Side-chain swaps in a nanobody against a Chlorobiaceae Ser/Thr phosphatase family protein

The nanobody covered a surface of loops and helical segments on a Ser/Thr protein phosphatase family protein from Chlorobiaceae, where aromatic side chains lay among polar and charged ones. All structures and binding outcomes here were predicted by computer, not measured. Both chains were numbered sequentially, without an antibody numbering scheme.

Target: MLFRVMSDIHNEFCREESSENWQVPELAEDNESVLILAGDIGLLSRKQTWFGFLSQCSKQFRDVFVIEGNHEWYHGNIEKHSWQNAIAEHRFHNVDTGQLILEKEKIAIIGTTLWTDFFGGNPIAMFDVSQGLNDYRLIKVGADYHRLRPEYLLALHHKQKKRLFEDVDHYTGLGYTVIVVTHHHPSLQGIAPGYRNDLLNAAYVSDLEKEVLSHKIAYWICGHCHTAMEYSIGETRVICNPKGYPHEYGNGFDPLKTLNVQ

Starting nanobody: QVQLVESGGGSVQAGGSLRLSCAASGSLFDNYDLGWYRQAPGKQRELVAAINVGDITNYADFVKGRFTISRDNAKNTVYLQMNSLKPEDTAVYYCKARDFYGDRVGDTYEYWGQGTQVTVSS

This is the structural model for those sequences.
């Protein structure tokens, strides 16, 4: 079974001469392949950057699996979805664990944003990210549209993590090969060398290596950090293939990146 | 560079109405968060109304119910409809656009217009 994996397309910043989004380069096998999109595709508040892009991909690929990153919620409300009913059945929300089950291939794709836990709810880390990141300026919450706070995301992390690993156990118990898709990294190994001393790392990675080691996960696809990388947590292969912002040349993005999963 | 040009200001009697317009240059207007601010003599600049890329609006408490912000992406223009004007609404009104490009604070560009005078007489 062939999978194309990528993240951080950022269609909200596309500068093409036409009004069209960036297009995934075609490969001959695409109509038999699943496209995995690990968040930050575009803005939910700007229909063409997100829904329009997914509609294009649905014509090219057998299936499209997408999760929300942090940018999907920019200028919007994390508790409100306006396109949920109009999107293909394989779309997933960041508040609930989503899945795509390939029964013939015995492959289960399980995804959620999996916002970080701020290094175990560290109050200094939570304060630093609230001051340093646009997430807490541009994302609203609730019926009164108040600003997003780190405490909300910490609670959401625990909910998403619990459901994610419960679903992993369920499908491994049924003999499925499991692929996990998140936006944020499950390990400190996701910190690129140039960012080791970055005060905001708490918003990019969580230390979930113990959880990953105790579960049977073949691949973990993620994004958010704009450095392409692969690393292992035991037998689990973590893959981050981010396009990044338009001016981020040389970040290692491979628009043709393909996985063959048995 | 984005340029913002306000129009529609002027003098009006108390209880009257004005419609402010702000035309933006550039091809990325659909990506902007837009707002109206005002500054009366001797006072700090204050938010009046804002509208984001998703058409979610926010109004200052002192103008709720009297003013309406809207945007027309086809014309690259944001509007402020001001009804039931009071003398205390007298100020220079500024258009603001905010464009973002990243996660980090400071990964946004802010653009301001030159301002348009609104004068409400008794």
């Amino acid at each position: 079974m062939l999978f194309r994996v990528m993240s951080d397309i950022h269609n909200e910043f596309c500068r093409e001469e036409s009004s069209e989004n960036w297009q995934v380069p075609e490969l001959a096998e695409d109509n038999e392949s699943v496209l995995i999109l690990a968040g930050d595709i575009g803005l939910l508040s700007r229909k063409q950057t997100w829904f329009g892009f997914l509609s294009q991909c649905s014509k090219q690929f057998r299936d499209v699996f997408v999760i929300e990153g942090n940018h999907e919620w920019y200028h919007g409300n994390i508790e409100k979805h306006s396109w949920q009913n109009a999107i293909a059945e394989h779309r997933f929300h960041n508040v609930d664990t989503g899945q795509l089950i390939l029964e013939k291939e015995k492959i289960a794709i399980i995804g959620t944003t999996l916002w970080t836990d701020f290094f175990g709810g560290n109050p200094i880390a939570m304060f630093d990210v609230s001051q340093g990141l646009n997430d807490y300026r541009l994302i609203k919450v609730g019926a009164d549209y108040h600003r997003l706070r780190p405490e909300y995301l910490l609670a959401l992390h625990h909910k998403q993590k619990k459901r994610l690993f419960e679903d992993v156990d369920h499908y491994t118990g049924l003999g499925y090969t499991v692929i996990v898709v998140t936006h944020h990294h499950p390990s400190l190994q996701g910190i690129a060398p140039g960012y080791r001393n970055d005060l905001l790392n708490a918003a990019y990675v969580s230390d979930l290596e113990k959880e990953v080691l105790s579960h049977k996960i073949a691949y973990w696809i993620c994004g958010h950090c704009h450095t392409a990388m692969e690393y292992s947590i035991g037998e689990t292969r973590v893959i981050c293939n981010p396009k990044g912002y338009p001016h981020e040349y040389g970040n290692g993005f491979d628009p043709l990146k393909t996985l063959n999963v048995q | 560079q984005v340029q913002l040009v306000e129009s529609g200001g002027g003098s009006v009697q108390a209880g009257g109405s004005l419609r402010l317009s702000c035309a933006a240059s550039g091809s990325l207007f659909d990506n902007y968060d837009l707002g109206w601010y005002r500054q009366a003599p001797g006072k700090q600049r204050e938010l009046v109304a804002a509208i984001n890329v998703g058409d979610i609006t926010n109004y200052a408490d002192f103008v709720k119910g009297r003013f309406t912000i809207s945007r027309d992406n086809a014309k690259n223009t944001v509007y402020l409809q001001m009804n039931s004007l009071k003398p205390e609404d007298t100020a220079v009104y500024y258009c603001k656009a905010r464009d973002f490009y990243g996660d980090r604070v400071g990964d946004t560009y802010e653009y301001w217009g030159q301002g348009t005078q609104v004068t409400v007489s008794s």

CDR1 met target residues E12, R15, R46 and H75, while CDR2 reached R46, H75, G76 and Y145. CDR3 ran along the target's G132–N134 stretch and placed D103 among target N70, H71, Y204 and Y245. Every swap was made in the nanobody, on the current lead, which was initially the starting design.

The first variant combined R104Y and D107L in CDR3. R104 had formed a salt bridge with target D198, rested against L200 and hydrogen-bonded to N134 through its backbone, while D107 had no lasting contact. Predicted affinity decreased. No reliable binding geometry emerged, so the new contacts were unknown. Tyrosine could not have kept the salt bridge, but either swap may have been responsible.

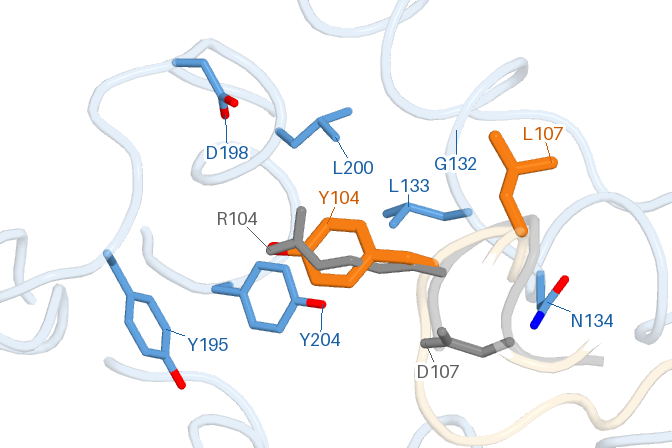
R104Y and D107L near target N134, D198 and L200, with old side chains in gray, new ones in orange and target residues in blue. Here and below, any dashes link polar atoms that lie close in one sampled model; the text follows the consensus of the predictions, so the two can differ.

L28N in CDR1 was paired with I56F in CDR2. L28 had lain against target R15, and I56 against G76 and Y145. Predicted affinity was essentially unchanged. N28 hydrogen-bonded to target R46, F56 made no lasting contact, and nanobody D30 lost its salt bridge to R46. Gains and losses may have balanced.

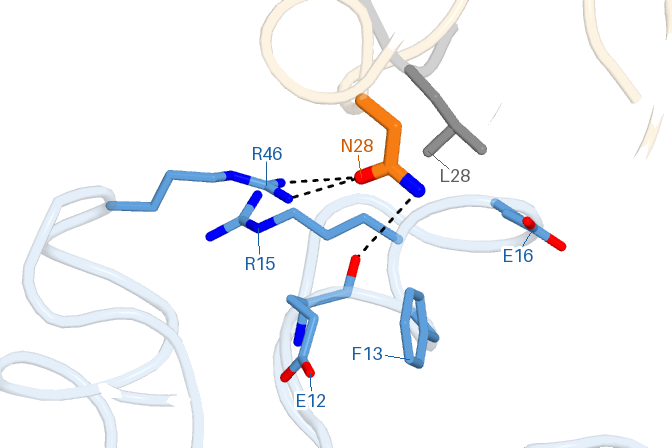
L28N near target R15 and R46.

G106S altered a CDR3 glycine that had no consistent contact with the target. Predicted affinity increased sharply, and this variant became the current lead. S106 made no consistent contact either, although nanobody F100 now touched target N134. Serine allows fewer backbone conformations than glycine, so it may have steadied the loop.

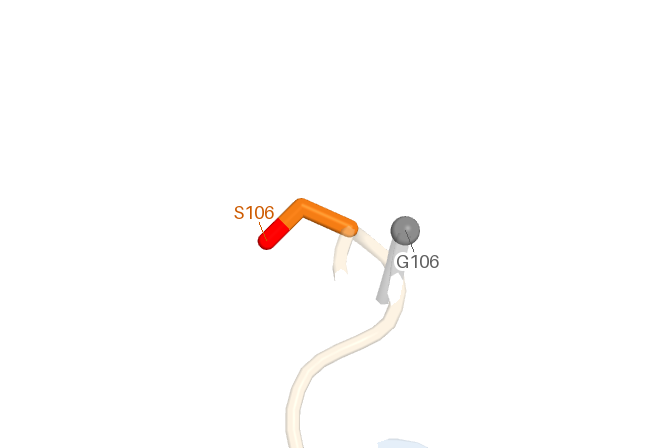
G106S, with no target residue close enough to be drawn.

L28F and F100R replaced the leucine beside target R15 and the CDR3 phenylalanine nestled against H75, N134 and L138. The predicted effect was strongly negative. The nanobody repositioned, F28 met target L43, R46 and H75, and nanobody N31 and D33 lost hydrogen bonds. R100 sat near target R137, suggesting charge repulsion, though its share of the loss was not isolated.

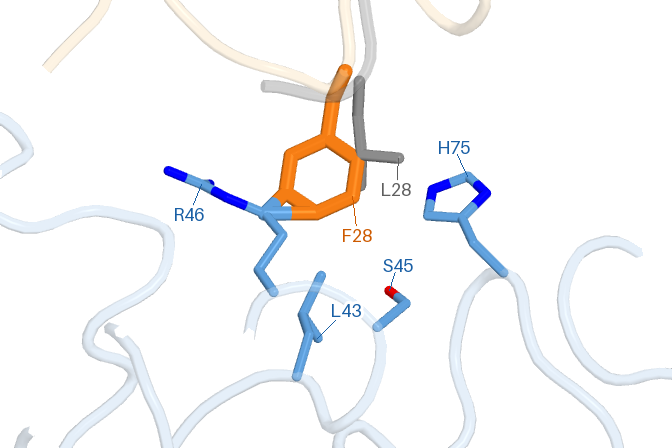
L28F near target L43, R46 and H75, with the old binder laid onto the new pose.

L28V was next combined with V105E. L28 had touched target R15, while V105 lay against G132, L133 and R137 and shared a backbone hydrogen bond with G132. Predicted affinity was lower. V28 still reached R15, and nanobody T108 gained a hydrogen bond to N134. E105 kept the backbone bond but lost L133 and formed no salt bridge with R137, so the missing nonpolar contact may have mattered.

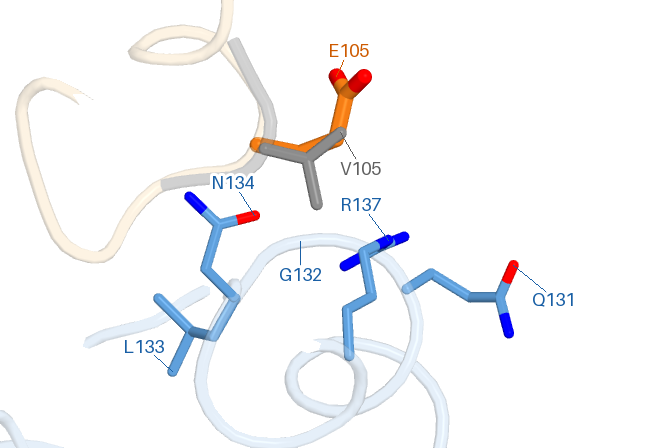
V105E beside target G132, L133 and R137.

D107Y changed an aspartate that only grazed target N134 in the current lead. Predicted affinity decreased. Y107 did reach target Y245, so the contacts did not explain the result.

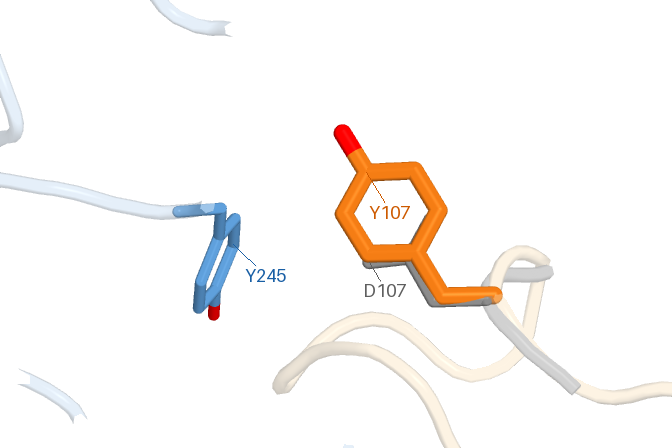
D107Y beside target Y245.

V105L, made alone, lengthened the side chain lying against target G132, L133 and R137. Predicted affinity was much lower. Like glutamate, leucine kept the G132 backbone bond but lost L133. Nanobody D30 also lost its salt bridge to R46, and N52 its hydrogen bond to H75. The site apparently suited valine's compact, β-branched shape, and hydrophobicity alone was not enough.

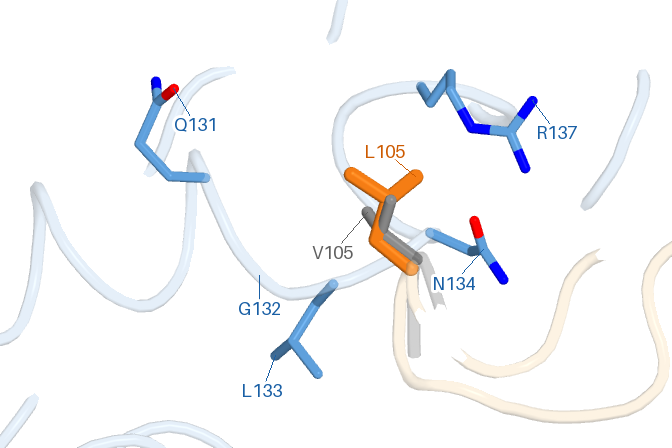
V105L beside target G132, L133 and R137.

L28Y put a phenol ring in place of the leucine against target R15. There was no appreciable predicted effect. Y28 kept that contact, nanobody N31 met target E12, and Y101 met F13 and H247, while N52 let go of H75. Position 28 seemed able to accommodate a larger residue without benefiting from it.

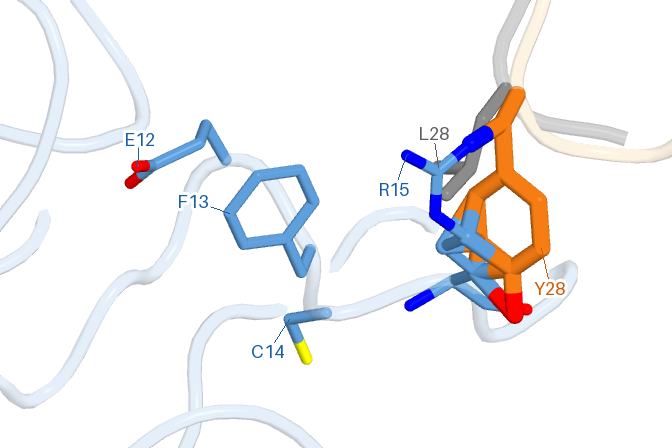
L28Y near target F13 and R15.

R104F and T108Y replaced the arginine paired with target D198 and a threonine that skimmed N134. The predicted effect was negative. The nanobody settled differently, rearranging its CDR1 contacts. F104 lay against target L133, L200 and Y204, while Y108 found no regular partner. Both variants with an aromatic residue at 104 had now fared worse, consistent with a useful salt bridge, although each carried a second swap.

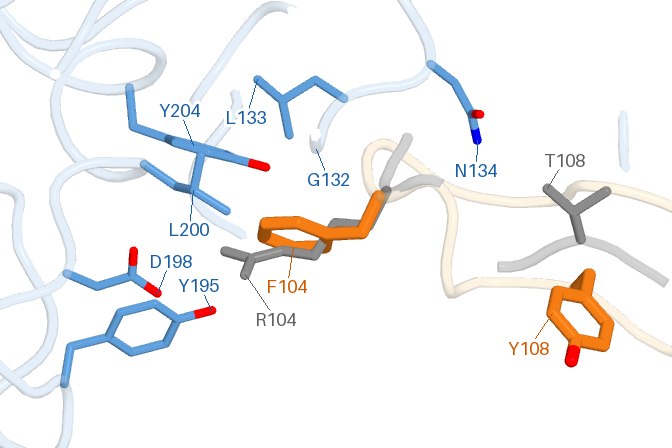
R104F and T108Y near target L133, D198, L200 and Y204.

D99L and Y101L introduced leucines on either side of F100. D99 had made only marginal contact with target R15, and Y101 with F13 and Y245. Predicted affinity was higher, and both swaps entered the current lead. L101 rested against F13, L99 had no persistent contact, and nanobody T108 gained a hydrogen bond to N134. A better nonpolar fit at F13 was plausible, but neither swap was tested alone.

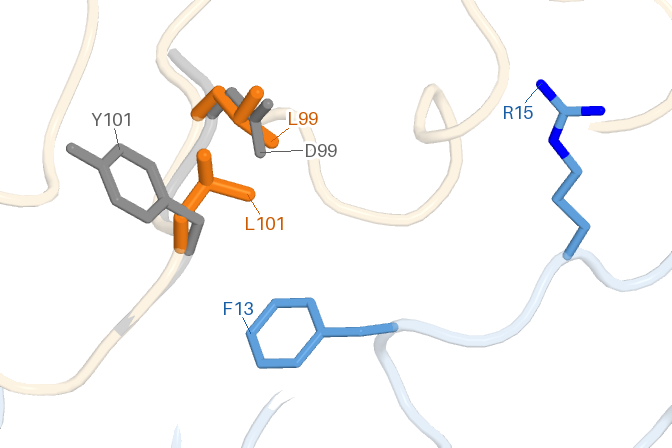
Y101L and D99L near target F13 and R15.

D30N and G102I followed. D30 by then only brushed target R46, and the G102 backbone hydrogen-bonded to N134. Predicted affinity decreased steeply. The model could not place the nanobody with confidence. Isoleucine may have crowded or distorted a turn suited to glycine, though a contribution from D30N could not be excluded.

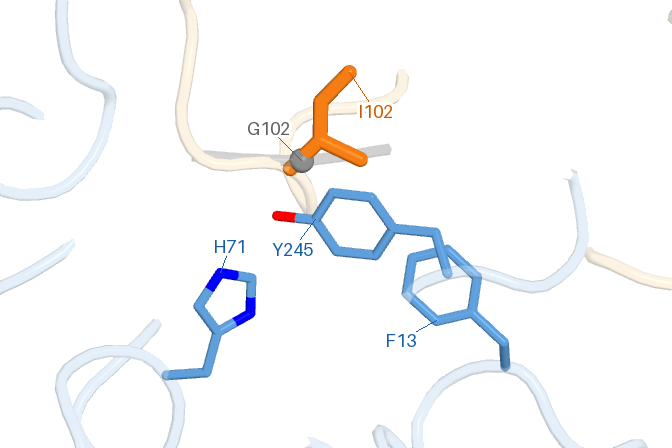
G102I near target F13, H71 and Y245.

S27W and D33Q changed CDR1, where S27 had lightly touched target R15 and D33 had hydrogen-bonded to H75. Predicted affinity stayed about level. W27 leaned on target F13, while Q33 had no stable contact. Either the changes offset each other or neither mattered much.

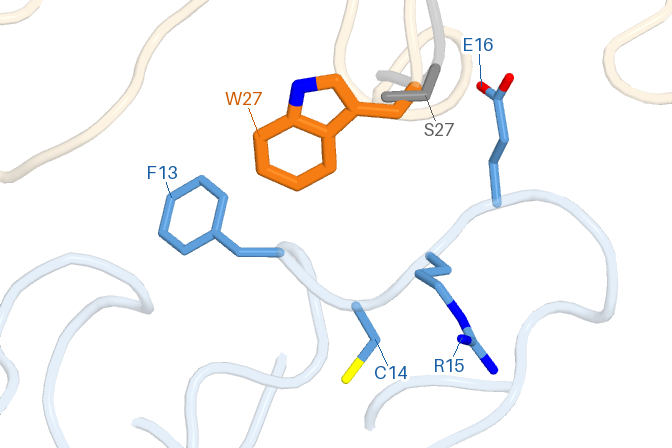
S27W near target F13 and R15.

D33S, on its own, shortened the residue that hydrogen-bonded to target H75. Predicted affinity was again similar to that of the current lead. S33 kept only faint contact with H75, suggesting that this hydrogen bond contributed little.

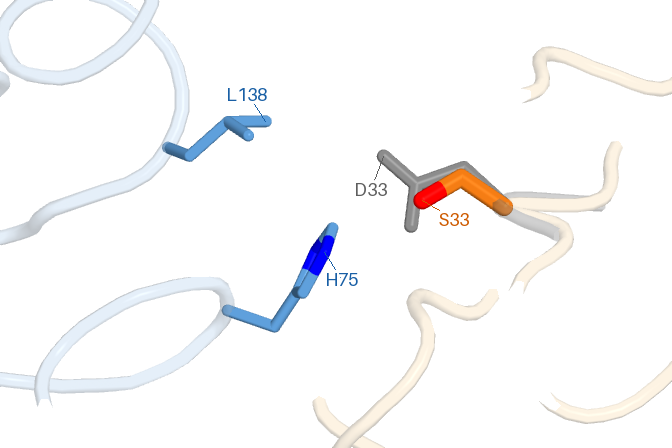
D33S near target H75 and L138.

N52T in CDR2 was combined with F100Y. N52 had hydrogen-bonded to the backbone of target H75, and F100 had sat against H75, N134 and L138. Predicted affinity was lower. T52 lost contact, while Y100 kept the same neighbors. The N52 bond had also vanished with L28Y at no net cost, which hinted that the added hydroxyl was unwelcome, but the swaps were not separated.

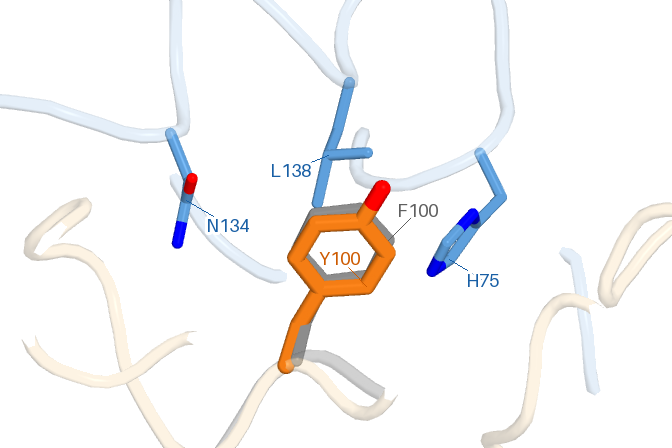
F100Y among target H75, N134 and L138.

Y32Q in CDR1 and R98I at the base of CDR3 replaced residues without sustained target contact. The predicted effect was positive, and the pair joined the current lead. Neither new residue engaged the target, but nanobody D103 now pressed against target H71, while N31 lost its hydrogen bond to E12. The gain was probably indirect, perhaps through loop positioning, and could not be assigned to either swap.

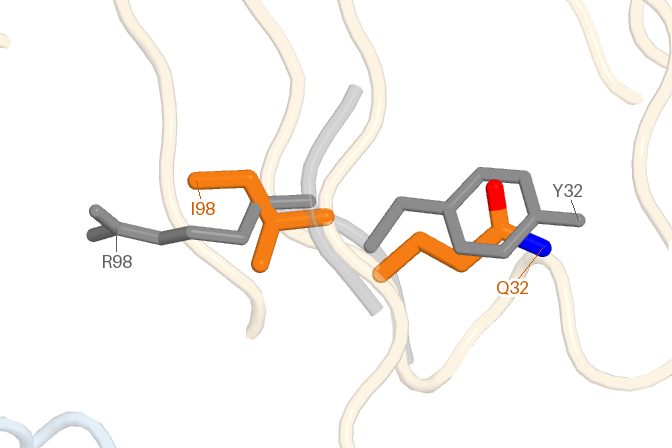
Y32Q and R98I, with no target residue close enough to be drawn.

D30G and D103S removed two carboxylates. In the current lead, D30 formed salt bridges with target R15 and R46. D103 touched H71 and hydrogen-bonded to Y204, with backbone bonds to N134 and Y245. Predicted affinity decreased. G30 offered only a backbone bond to R46. S103 kept its backbone bonds and hydrogen-bonded to H71 and Y245, but no longer reached Y204. Lost charge pairing or shorter reach could have accounted for the decline.

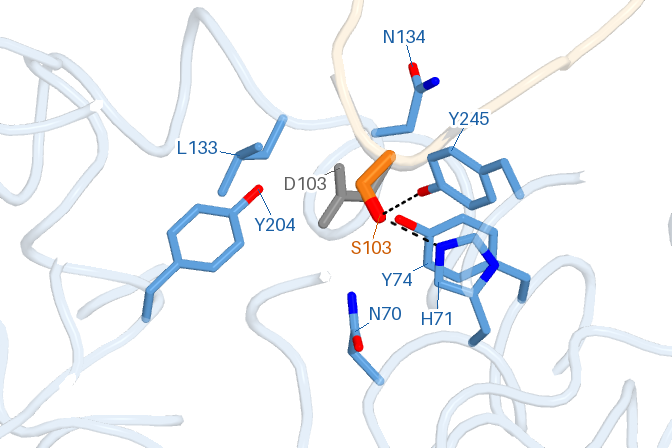
D103S among target H71, N134, Y204 and Y245.

F100E and D103N changed the phenylalanine against target H75 and L138 and the aspartate beside H71 and Y204. Predicted affinity was lower. N103 reproduced the aspartate's contacts, whereas E100 kept L138 but lost H75, and nanobody D30 sat less snugly against R46. Loss of the aromatic ring was a likely cause, although the charge at 103 may also have counted.

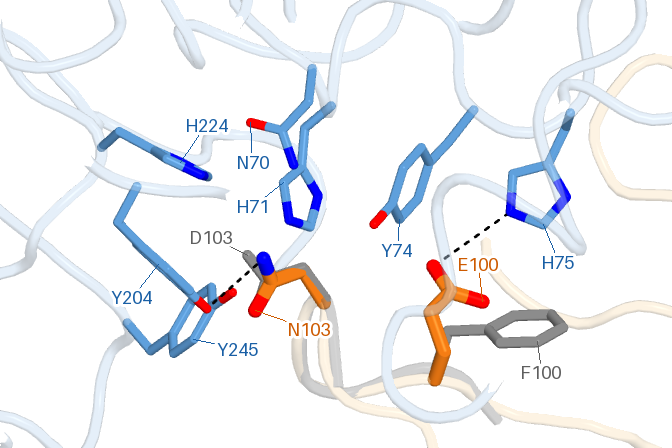
D103N and F100E near target H71, H75, Y204 and Y245.

The best design overall carried Y32Q, R98I, D99L, Y101L and G106S. Its interface was modelled with confidence, and its predicted affinity was much higher than that of the starting nanobody.

Final nanobody: QVQLVESGGGSVQAGGSLRLSCAASGSLFDNQDLGWYRQAPGKQRELVAAINVGDITNYADFVKGRFTISRDNAKNTVYLQMNSLKPEDTAVYYCKAILFLGDRVSDTYEYWGQGTQVTVSS

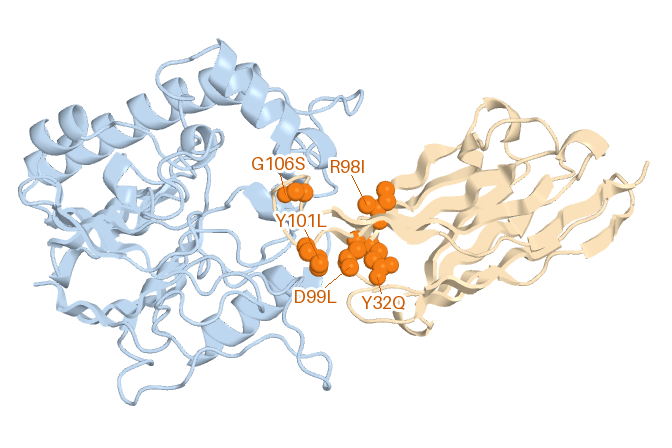
The final complex, with the target in pale blue, the nanobody in pale orange and side chains that differ from the start as orange spheres.

The predictions favored a binder that kept CDR3 positions 100 and 102–105 intact, with backbone hydrogen bonds to target G132, N134 and Y245. Support was clearest for a compact valine at 105 against target L133. Paired swaps also pointed to phenylalanine at 100 against target H75 and L138, glycine at 102, aspartate at 103 reaching Y204, and arginine at 104 opposite D198. In CDR1, an aspartate at 30 suited target R15 and R46, while positions 27, 28 and 33 appeared more tolerant.

The predicted gains came from residues with little or no initial target contact: serine at 106, the leucine pair at 99 and 101, and glutamine at 32 with isoleucine at 98. The predictions disfavored longer side chains at 105 and tyrosine at 107 and, less certainly, charge at 100, bulk at 102 and aromatic rings at 104.